# Side-chain swaps in a nanobody against a JAB domain protein

Target, a JAB domain-containing protein from Faecalibacterium (possibly a single domain of it): MLITESLYNLLYNLPSAPPEMGGLLGQSKNTINTIFVDSGKISFRKSCQYVPNELLLNQTISDWDAQGIIFKGIFHTHKEGHGCQCLSSADIVYIRSIMNAYVKKLYFPIVIPHTGVFPYLAVYDQLSGLSITPEELNLTL

Starting nanobody: QVQLVESGGGLVQAGGSLRLSCAASGFTDRILFMAWYRQAPGKEREWVAAIIVADGSTKYADSVKGRFTISRDNAKNTVYLQMNSLKPEDTAVYYCYVVSQRQYWGQGTQVTVSA

In silico complex, binder last:
Amino acid sequence: MLITESLYNLLYNLPSAPPEMGGLLGQSKNTINTIFVDSGKISFRKSCQYVPNELLLNQTISDWDAQGIIFKGIFHTHKEGHGCQCLSSADIVYIRSIMNAYVKKLYFPIVIPHTGVFPYLAVYDQLSGLSITPEELNLTL
Amino acid sequence: QVQLVESGGGLVQAGGSLRLSCAASGFTDRILFMAWYRQAPGKEREWVAAIIVADGSTKYADSVKGRFTISRDNAKNTVYLQMNSLKPEDTAVYYCYVVSQRQYWGQGTQVTVSA
């Protein structure tokens, strides 16, 4: 996943305390350099889970499309100094619903504030189905 | 140009209260969230509290929960930190942190809590 150093530093400094938060990553000029931040649905904020606020995210994706910004991923935070760098079973269900509808390829990075950003790439192929694999993070100016 | 103007720091006795303010101006992109960080002498900078602009939700570090309250004036792009029941370990430089498509840091305001 290729992102700007500025965006990486922004993600690095996200709030670390529960509840988890997330948002959207957008691309222009072949680099992920645009962000939207979402607190997630209130009913899930008591768990270690981020479930996106779909209305806010869909509005943002539409606004980005009008500006020529390509929707590239959905990030969420995990607690600092703790836990698996892996997607939850709820995250897998959510990813599957998104990828089955209209999208062939999206990033799902896990952000652990003050530790790093751990990208996952979800790819849907009509023959092989959904695959989700860890990817390397690459920084540019 | 983007400016962050912090105020409200000072010297206070333990158990006292202070209210920090940060006025944000000159932004051309939507502000996504506003926060406070602090740095005590010889320690790493740590986040204290944040407010998410889209829905007004708030987050707090465990060390300040129940004592500190972050709030925002929607009309003025000003973030506040109400600090109650202050302890000597709250002594630090407090930094305003504002995020749009880039991150911006204030210059800091000193808070000193005497025993």

The site centred on a target strand, Asn33 to Asp38, along with the helix carrying Leu10 and Asn13 and a proline-rich loop from Leu14 to Met21. At the start, the nanobody's CDR1 lay against the strand, CDR2 reached the loop and Ser39, and CDR3 met the helix and strand.

All structures and binding effects here were computed, not measured, and may be mistaken. Residues are numbered sequentially along each chain, not by an antibody scheme. Each swap was made in the nanobody and judged against the incumbent, the best design up to then.

## Trial 1: Gln101 to Met

Swapping Gln101 in CDR3 for Met made predicted affinity far lower. The glutamine had hydrogen-bonded to the backbone of target Ile35, whereas the Met variant could not be placed reliably on the target. Losing the amide may have mattered, but no new contacts could be read to check this.

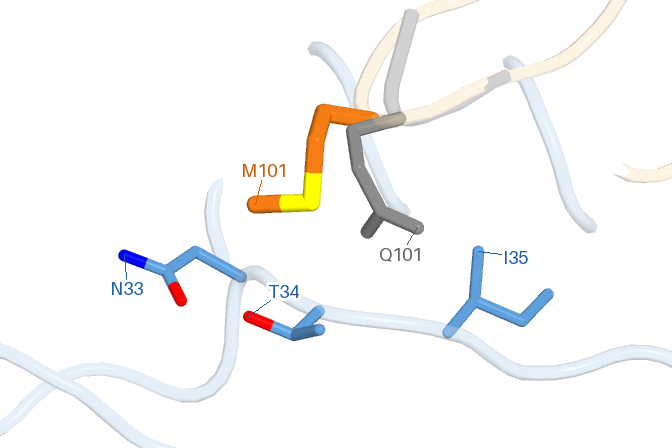
Gln101 to Met beside target Asn33, Thr34 and Ile35, with the old side chain gray, the new one orange and target residues blue. These views use one predicted model apiece and draw its polar contacts as dashes; a bond that most other predictions lack is treated as absent in the text.

## Trial 2: Leu32 to Ser

With Ser replacing Leu32 in CDR1, the design ranked higher and became the incumbent. Leucine had rested on target Ile35, Phe36 and Val37. Serine kept the latter two and hydrogen-bonded to the Val37 backbone, a natural partner for a small polar group.

Nearby, binder Arg30 gained packing on target Phe36, a hydrogen bond to Thr60 and a salt bridge with Asp63. The smaller residue may have let CDR1 settle closer. This apparently outweighed losing the contacts of binder Ala50 with Pro15 and binder Tyr97 with Asn13, plus a hydrogen bond from Gln101 to Ile35.

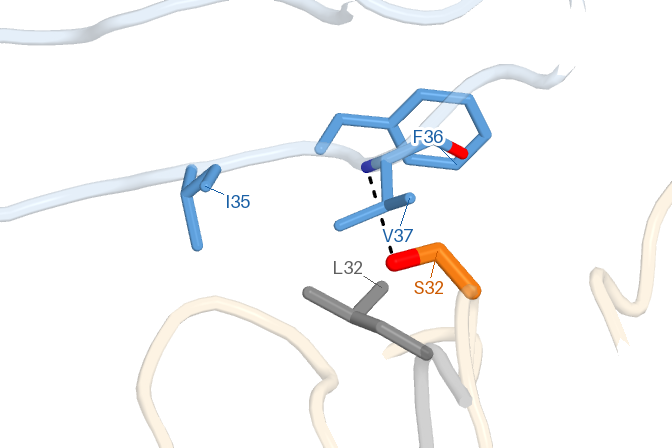
Leu32 to Ser beside target Ile35, Phe36 and Val37.

## Trial 3: Phe33 to Tyr

Changing Phe33 in CDR1 to Tyr lowered predicted affinity. Phenylalanine had touched target Leu14, Pro15, Met21 and Val37, while tyrosine touched only Val37. The added hydroxyl probably sat poorly on this nonpolar patch, where it found no hydrogen-bond partner.

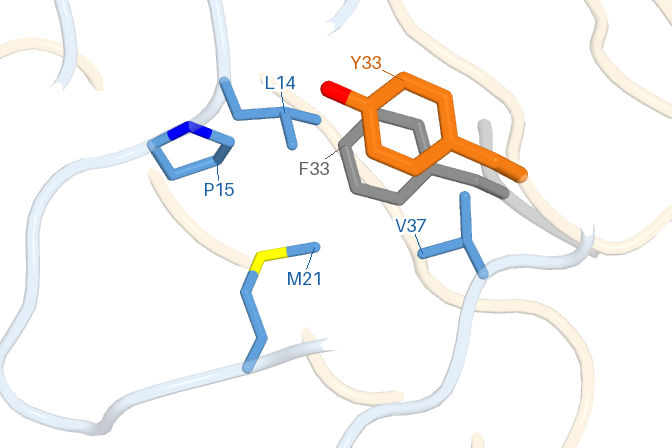
Phe33 to Tyr with target Leu14, Pro15, Met21 and Val37.

## Trial 4: Ser100 to Trp

Trp in place of CDR3's Ser100 ranked far lower. Serine had only grazed target Ile35, and tryptophan made no lasting contact with the target. The contacts do not explain so large a drop, though the bulky ring may have distorted the loop.

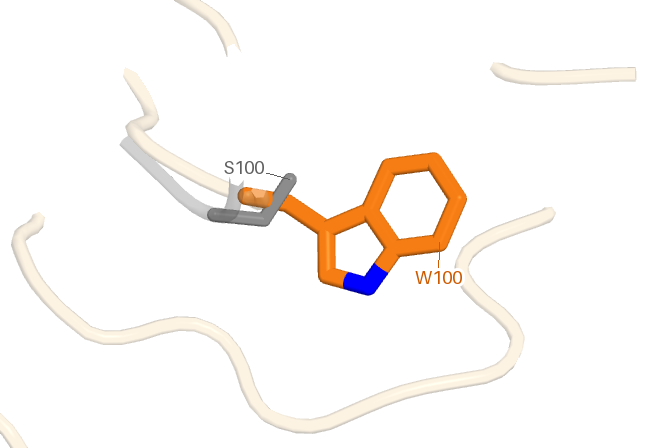
Ser100 to Trp, with no target residue near enough to draw.

## Trial 5: Gln103 to Phe

Predicted affinity fell sharply when Gln103 in CDR3 became Phe. Glutamine had leaned on target Leu10 and hydrogen-bonded to the backbone of Ser6. The ring touched both residues but could not form that bond, suggesting that packing alone was insufficient on this helix.

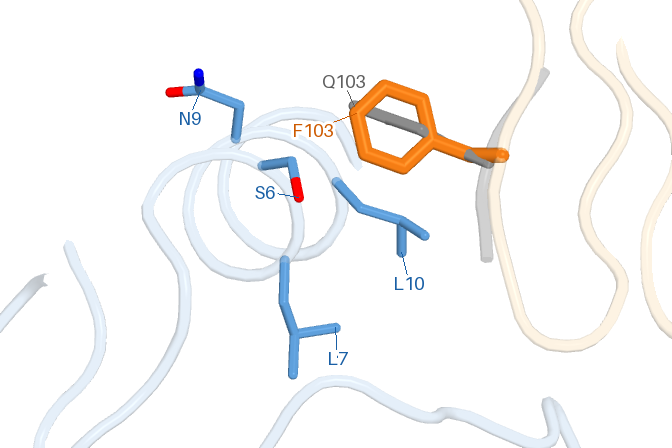
Gln103 to Phe near target Ser6, Leu7, Asn9 and Leu10.

## Trial 6: Val99 to Leu

Lengthening Val99 in CDR3 to Leu gave a far lower rank. Valine had nestled against target Leu10, but the variant had no dependable binding pose. Both side chains are hydrophobic, so size or branching was the likelier problem.

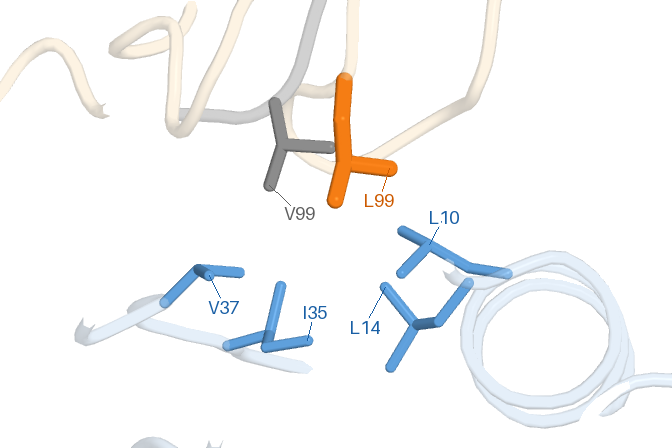
Val99 to Leu among target Leu10, Leu14, Ile35 and Val37.

## Trial 7: Tyr97 to Val

Replacing Tyr97, at the base of CDR3, with Val left predicted affinity about the same, and the incumbent stayed. Tyrosine had just brushed target Leu10, and valine had no persistent target contact. Packing of binder Tyr37 on Asn13 and binder Lys59 on Pro15 also disappeared. The ring seemed to contribute little.

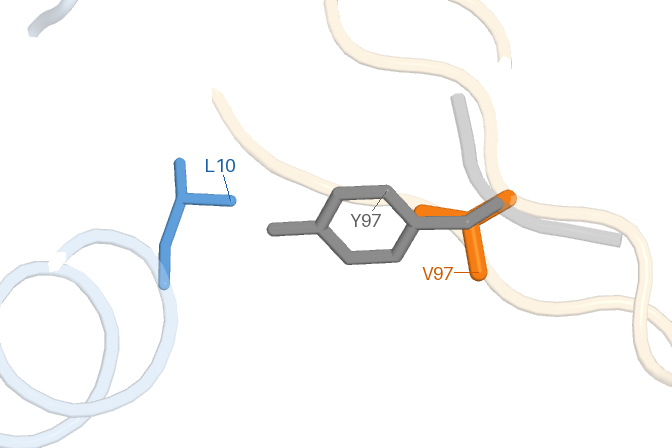
Tyr97 to Val near target Leu10.

## Trial 8: Asp55 to Tyr

The swap of Asp55 in CDR2 to Tyr ranked far lower. Aspartate had hydrogen-bonded to target Ser39, and with tyrosine the placement of the nanobody became uncertain. A large neutral ring was presumably a poor substitute for a compact carboxylate.

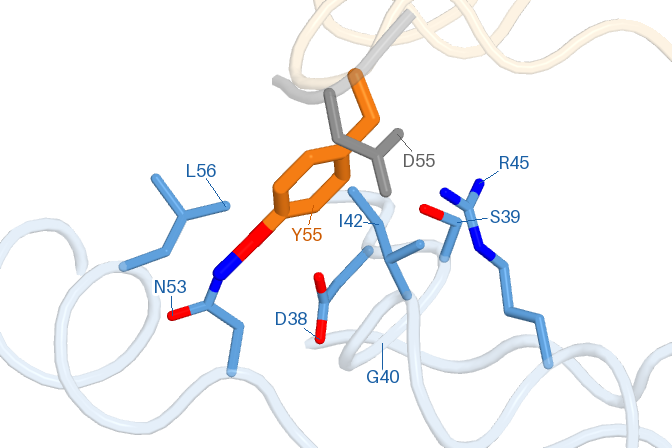
Asp55 to Tyr, with target residues including Asp38, Ser39, Arg45 and Leu56.

## Trial 9: Ser100 to Leu

Leu at CDR3 position 100, replacing Ser, made predicted affinity far lower. Serine's faint touch on target Ile35 gave way to a complex with no trustworthy pose. Taken with the Trp result, this suggested that the loop needed something small or polar here, perhaps for its own shape.

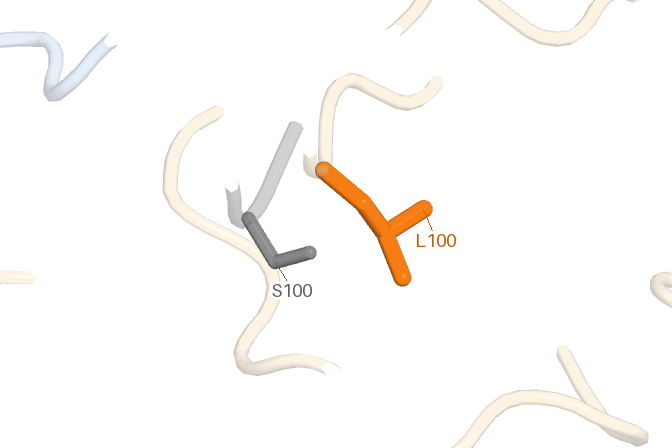
Ser100 to Leu, with no target residue in drawing range.

## Trial 10: Lys59 to Gly

Trimming Lys59 in CDR2 to Gly put the design lower in rank. Lysine had lain along target Pro15 and Met21 and hydrogen-bonded to the backbones of Ala17 and Pro19. Its hydrocarbon stem and amine tip suited a loop offering both nonpolar surface and carbonyls. Glycine kept none of this, and a new hydrogen bond from binder Ser57 to target Arg45 did not compensate.

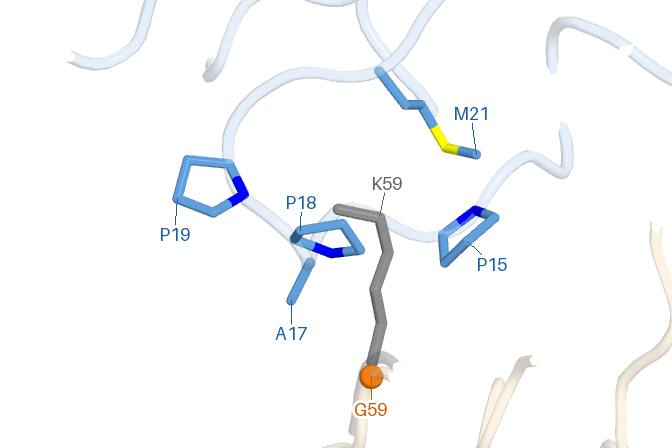
Lys59 to Gly along target Pro15, Ala17, Pro18, Pro19 and Met21.

## Trial 11: Gln103 to Met

When Met replaced Gln103, the design ranked far lower. Like Phe, it touched target Ser6 and Leu10 but lacked glutamine's hydrogen bond to the Ser6 backbone. Methionine is close to glutamine in size, which pointed to polarity more than bulk.

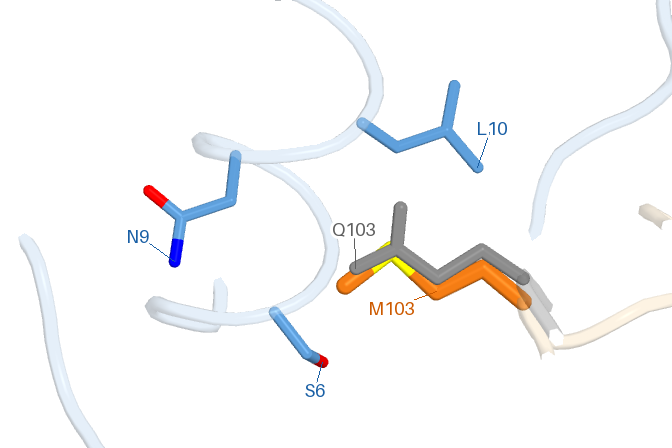
Gln103 to Met beside target Ser6, Asn9 and Leu10.

## Trial 12: Asp55 to Asn

Converting Asp55 to Asn brought a far lower predicted affinity. Asparagine could in principle have kept the hydrogen bond to target Ser39, yet no reliable pose emerged. Since both replacements were neutral, the charge probably mattered. Asp55 had formed a salt bridge with target Arg45 in the starting design, though not in this incumbent.

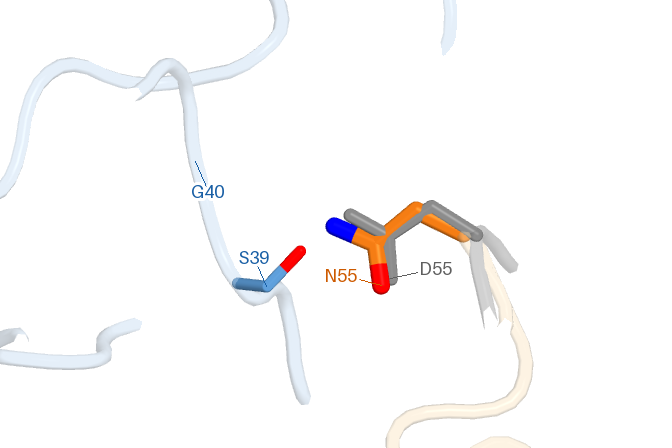
Asp55 to Asn, laid onto the earlier design's pose, near target Ser39 and Gly40.

## Trial 13: Gln101 to Leu

Gln101 to Leu ranked about level with the incumbent and was not kept. Both residues made a main-chain hydrogen bond with the backbone of target Ile35. Leucine traded glutamine's packing on Thr34 and bond to Gln67 for hydrophobic contact with Trp64 and Ile69. Binder Trp47 and Lys59 lost their contacts with Ala17, and Gln103 its bond to Ser6.

The amide was therefore dispensable here. Why Met had fared so differently remained unclear, and it had been tried before the Ser32 swap.

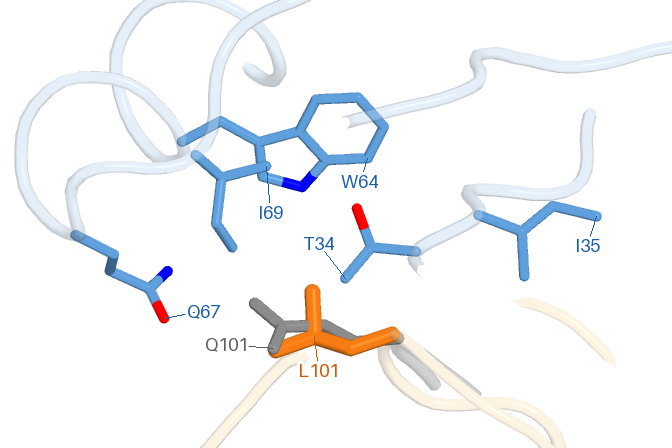
Gln101 to Leu with target Thr34, Ile35, Trp64, Gln67 and Ile69.

## Trial 14: Gln103 to Val

Predicted affinity was far lower with Val in place of Gln103. Glutamine had reached target Ser6 and Leu10, whereas the shorter, branched residue left the pose unresolved. A small nonpolar side chain thus did no better than the larger ones.

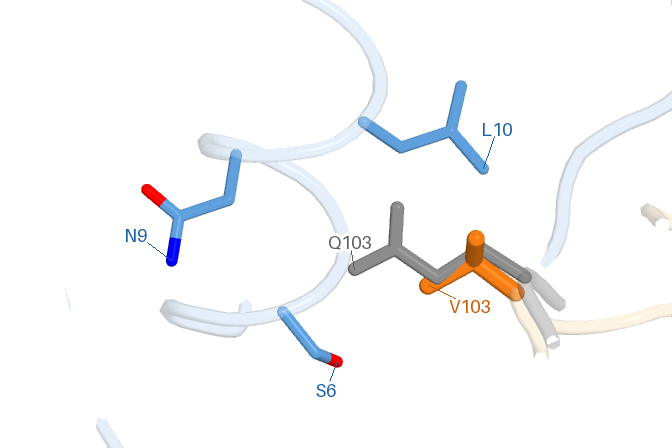
Gln103 to Val near target Ser6, Asn9 and Leu10.

## Trial 15: Ser32 to Gln

Exchanging Ser32 for Gln hardly moved the ranking, so serine stayed. Glutamine kept the packing and backbone bond at target Val37, added a bond to the Ile35 backbone and let go of Phe36. Binder Arg30 lost its contacts with Phe36, Thr60 and Asp63, while binder Tyr37, Ala50 and Tyr97 picked up target His114, Pro15 and Asn13, respectively. The gains and losses appeared to cancel.

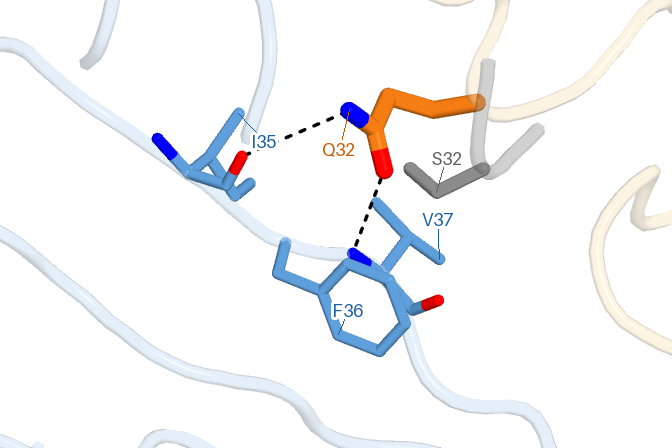
Ser32 to Gln beside target Ile35, Phe36 and Val37.

## Trial 16: Phe33 to Leu

Phe33 to Leu raised predicted affinity, giving a new incumbent. Leucine touched only target Val37, giving up phenylalanine's contacts with Leu14, Pro15 and Met21. Binder Ala50 regained Pro15, but Tyr37 lost its packing on Asn13, Lys59 its packing on Pro15, and Gln103 its bond to Ser6.

The contacts do not account for the gain, since Tyr had also touched only Val37 and ranked lower. Possibly a smaller, wholly nonpolar side chain seated more easily than either ring.

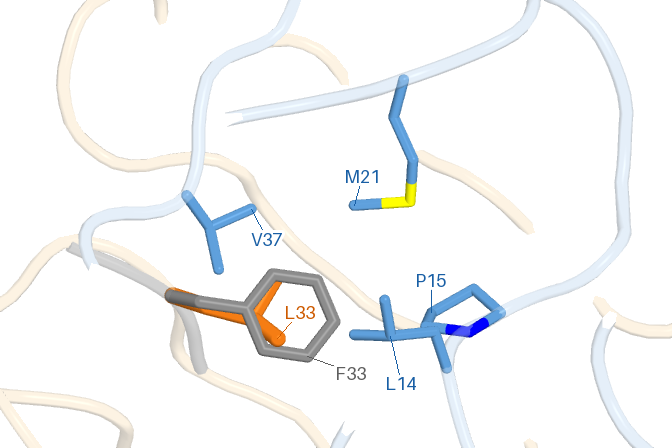
Phe33 to Leu with target Leu14, Pro15, Met21 and Val37.

## Trial 17: Gln103 to Tyr

Substituting Tyr for Gln103 ranked far lower. In this incumbent glutamine touched only target Leu10. Tyrosine spread over Ser6, Asn9 and Leu10, while binder Asp29 lost a hydrogen bond to target Gln67. With no Ser6 bond left to lose, that bond could not be the whole explanation at this position. A flexible polar side chain may simply have suited the spot.

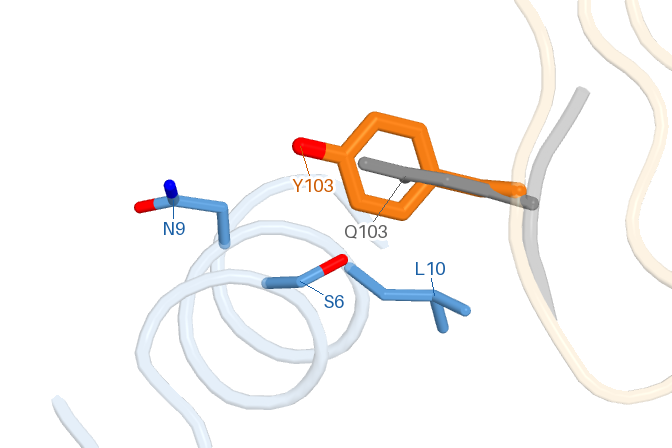
Gln103 to Tyr beside target Ser6, Asn9 and Leu10.

## The resulting design

The best design overall carried Leu32 to Ser and Phe33 to Leu. It ranked far higher than the start, and its interface was predicted with confidence.

Final nanobody: QVQLVESGGGLVQAGGSLRLSCAASGFTDRISLMAWYRQAPGKEREWVAAIIVADGSTKYADSVKGRFTISRDNAKNTVYLQMNSLKPEDTAVYYCYVVSQRQYWGQGTQVTVSA

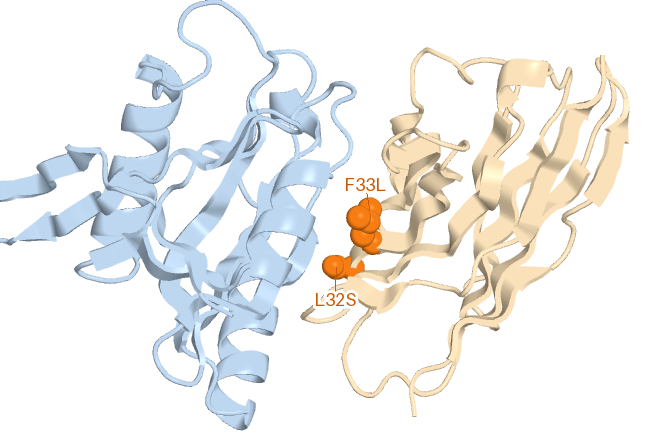
The whole final complex, with the target pale blue, the binder pale orange and side chains that differ from the start as orange spheres.

## What this target wants

Along the target strand, the predictions favored a polar residue at binder position 32, Ser or Gln, that could bond to the Val37 backbone. Beside it they preferred Leu33 to either aromatic tried. With Ser32, binder Arg30 also reached target Phe36, Thr60 and Asp63.

In CDR2 they favored a negative charge at 55, facing target Ser39 and Arg45, and the long Lys59 against the proline-rich loop. Framework Tyr37 and Trp47 also contacted the target but were never varied.

In CDR3 they favored compact Val99 and polar Gln103 against target Leu10, with small Ser100 between them. Position 101 accepted Gln or Leu, each pairing its backbone with target Ile35, and position 97 tolerated Val.

The swaps to avoid, by these predictions, were Tyr at 33, neutral residues at 55, Gly at 59, Leu at 99, bulky hydrophobes at 100, Met at 101, and nonpolar or aromatic residues at 103.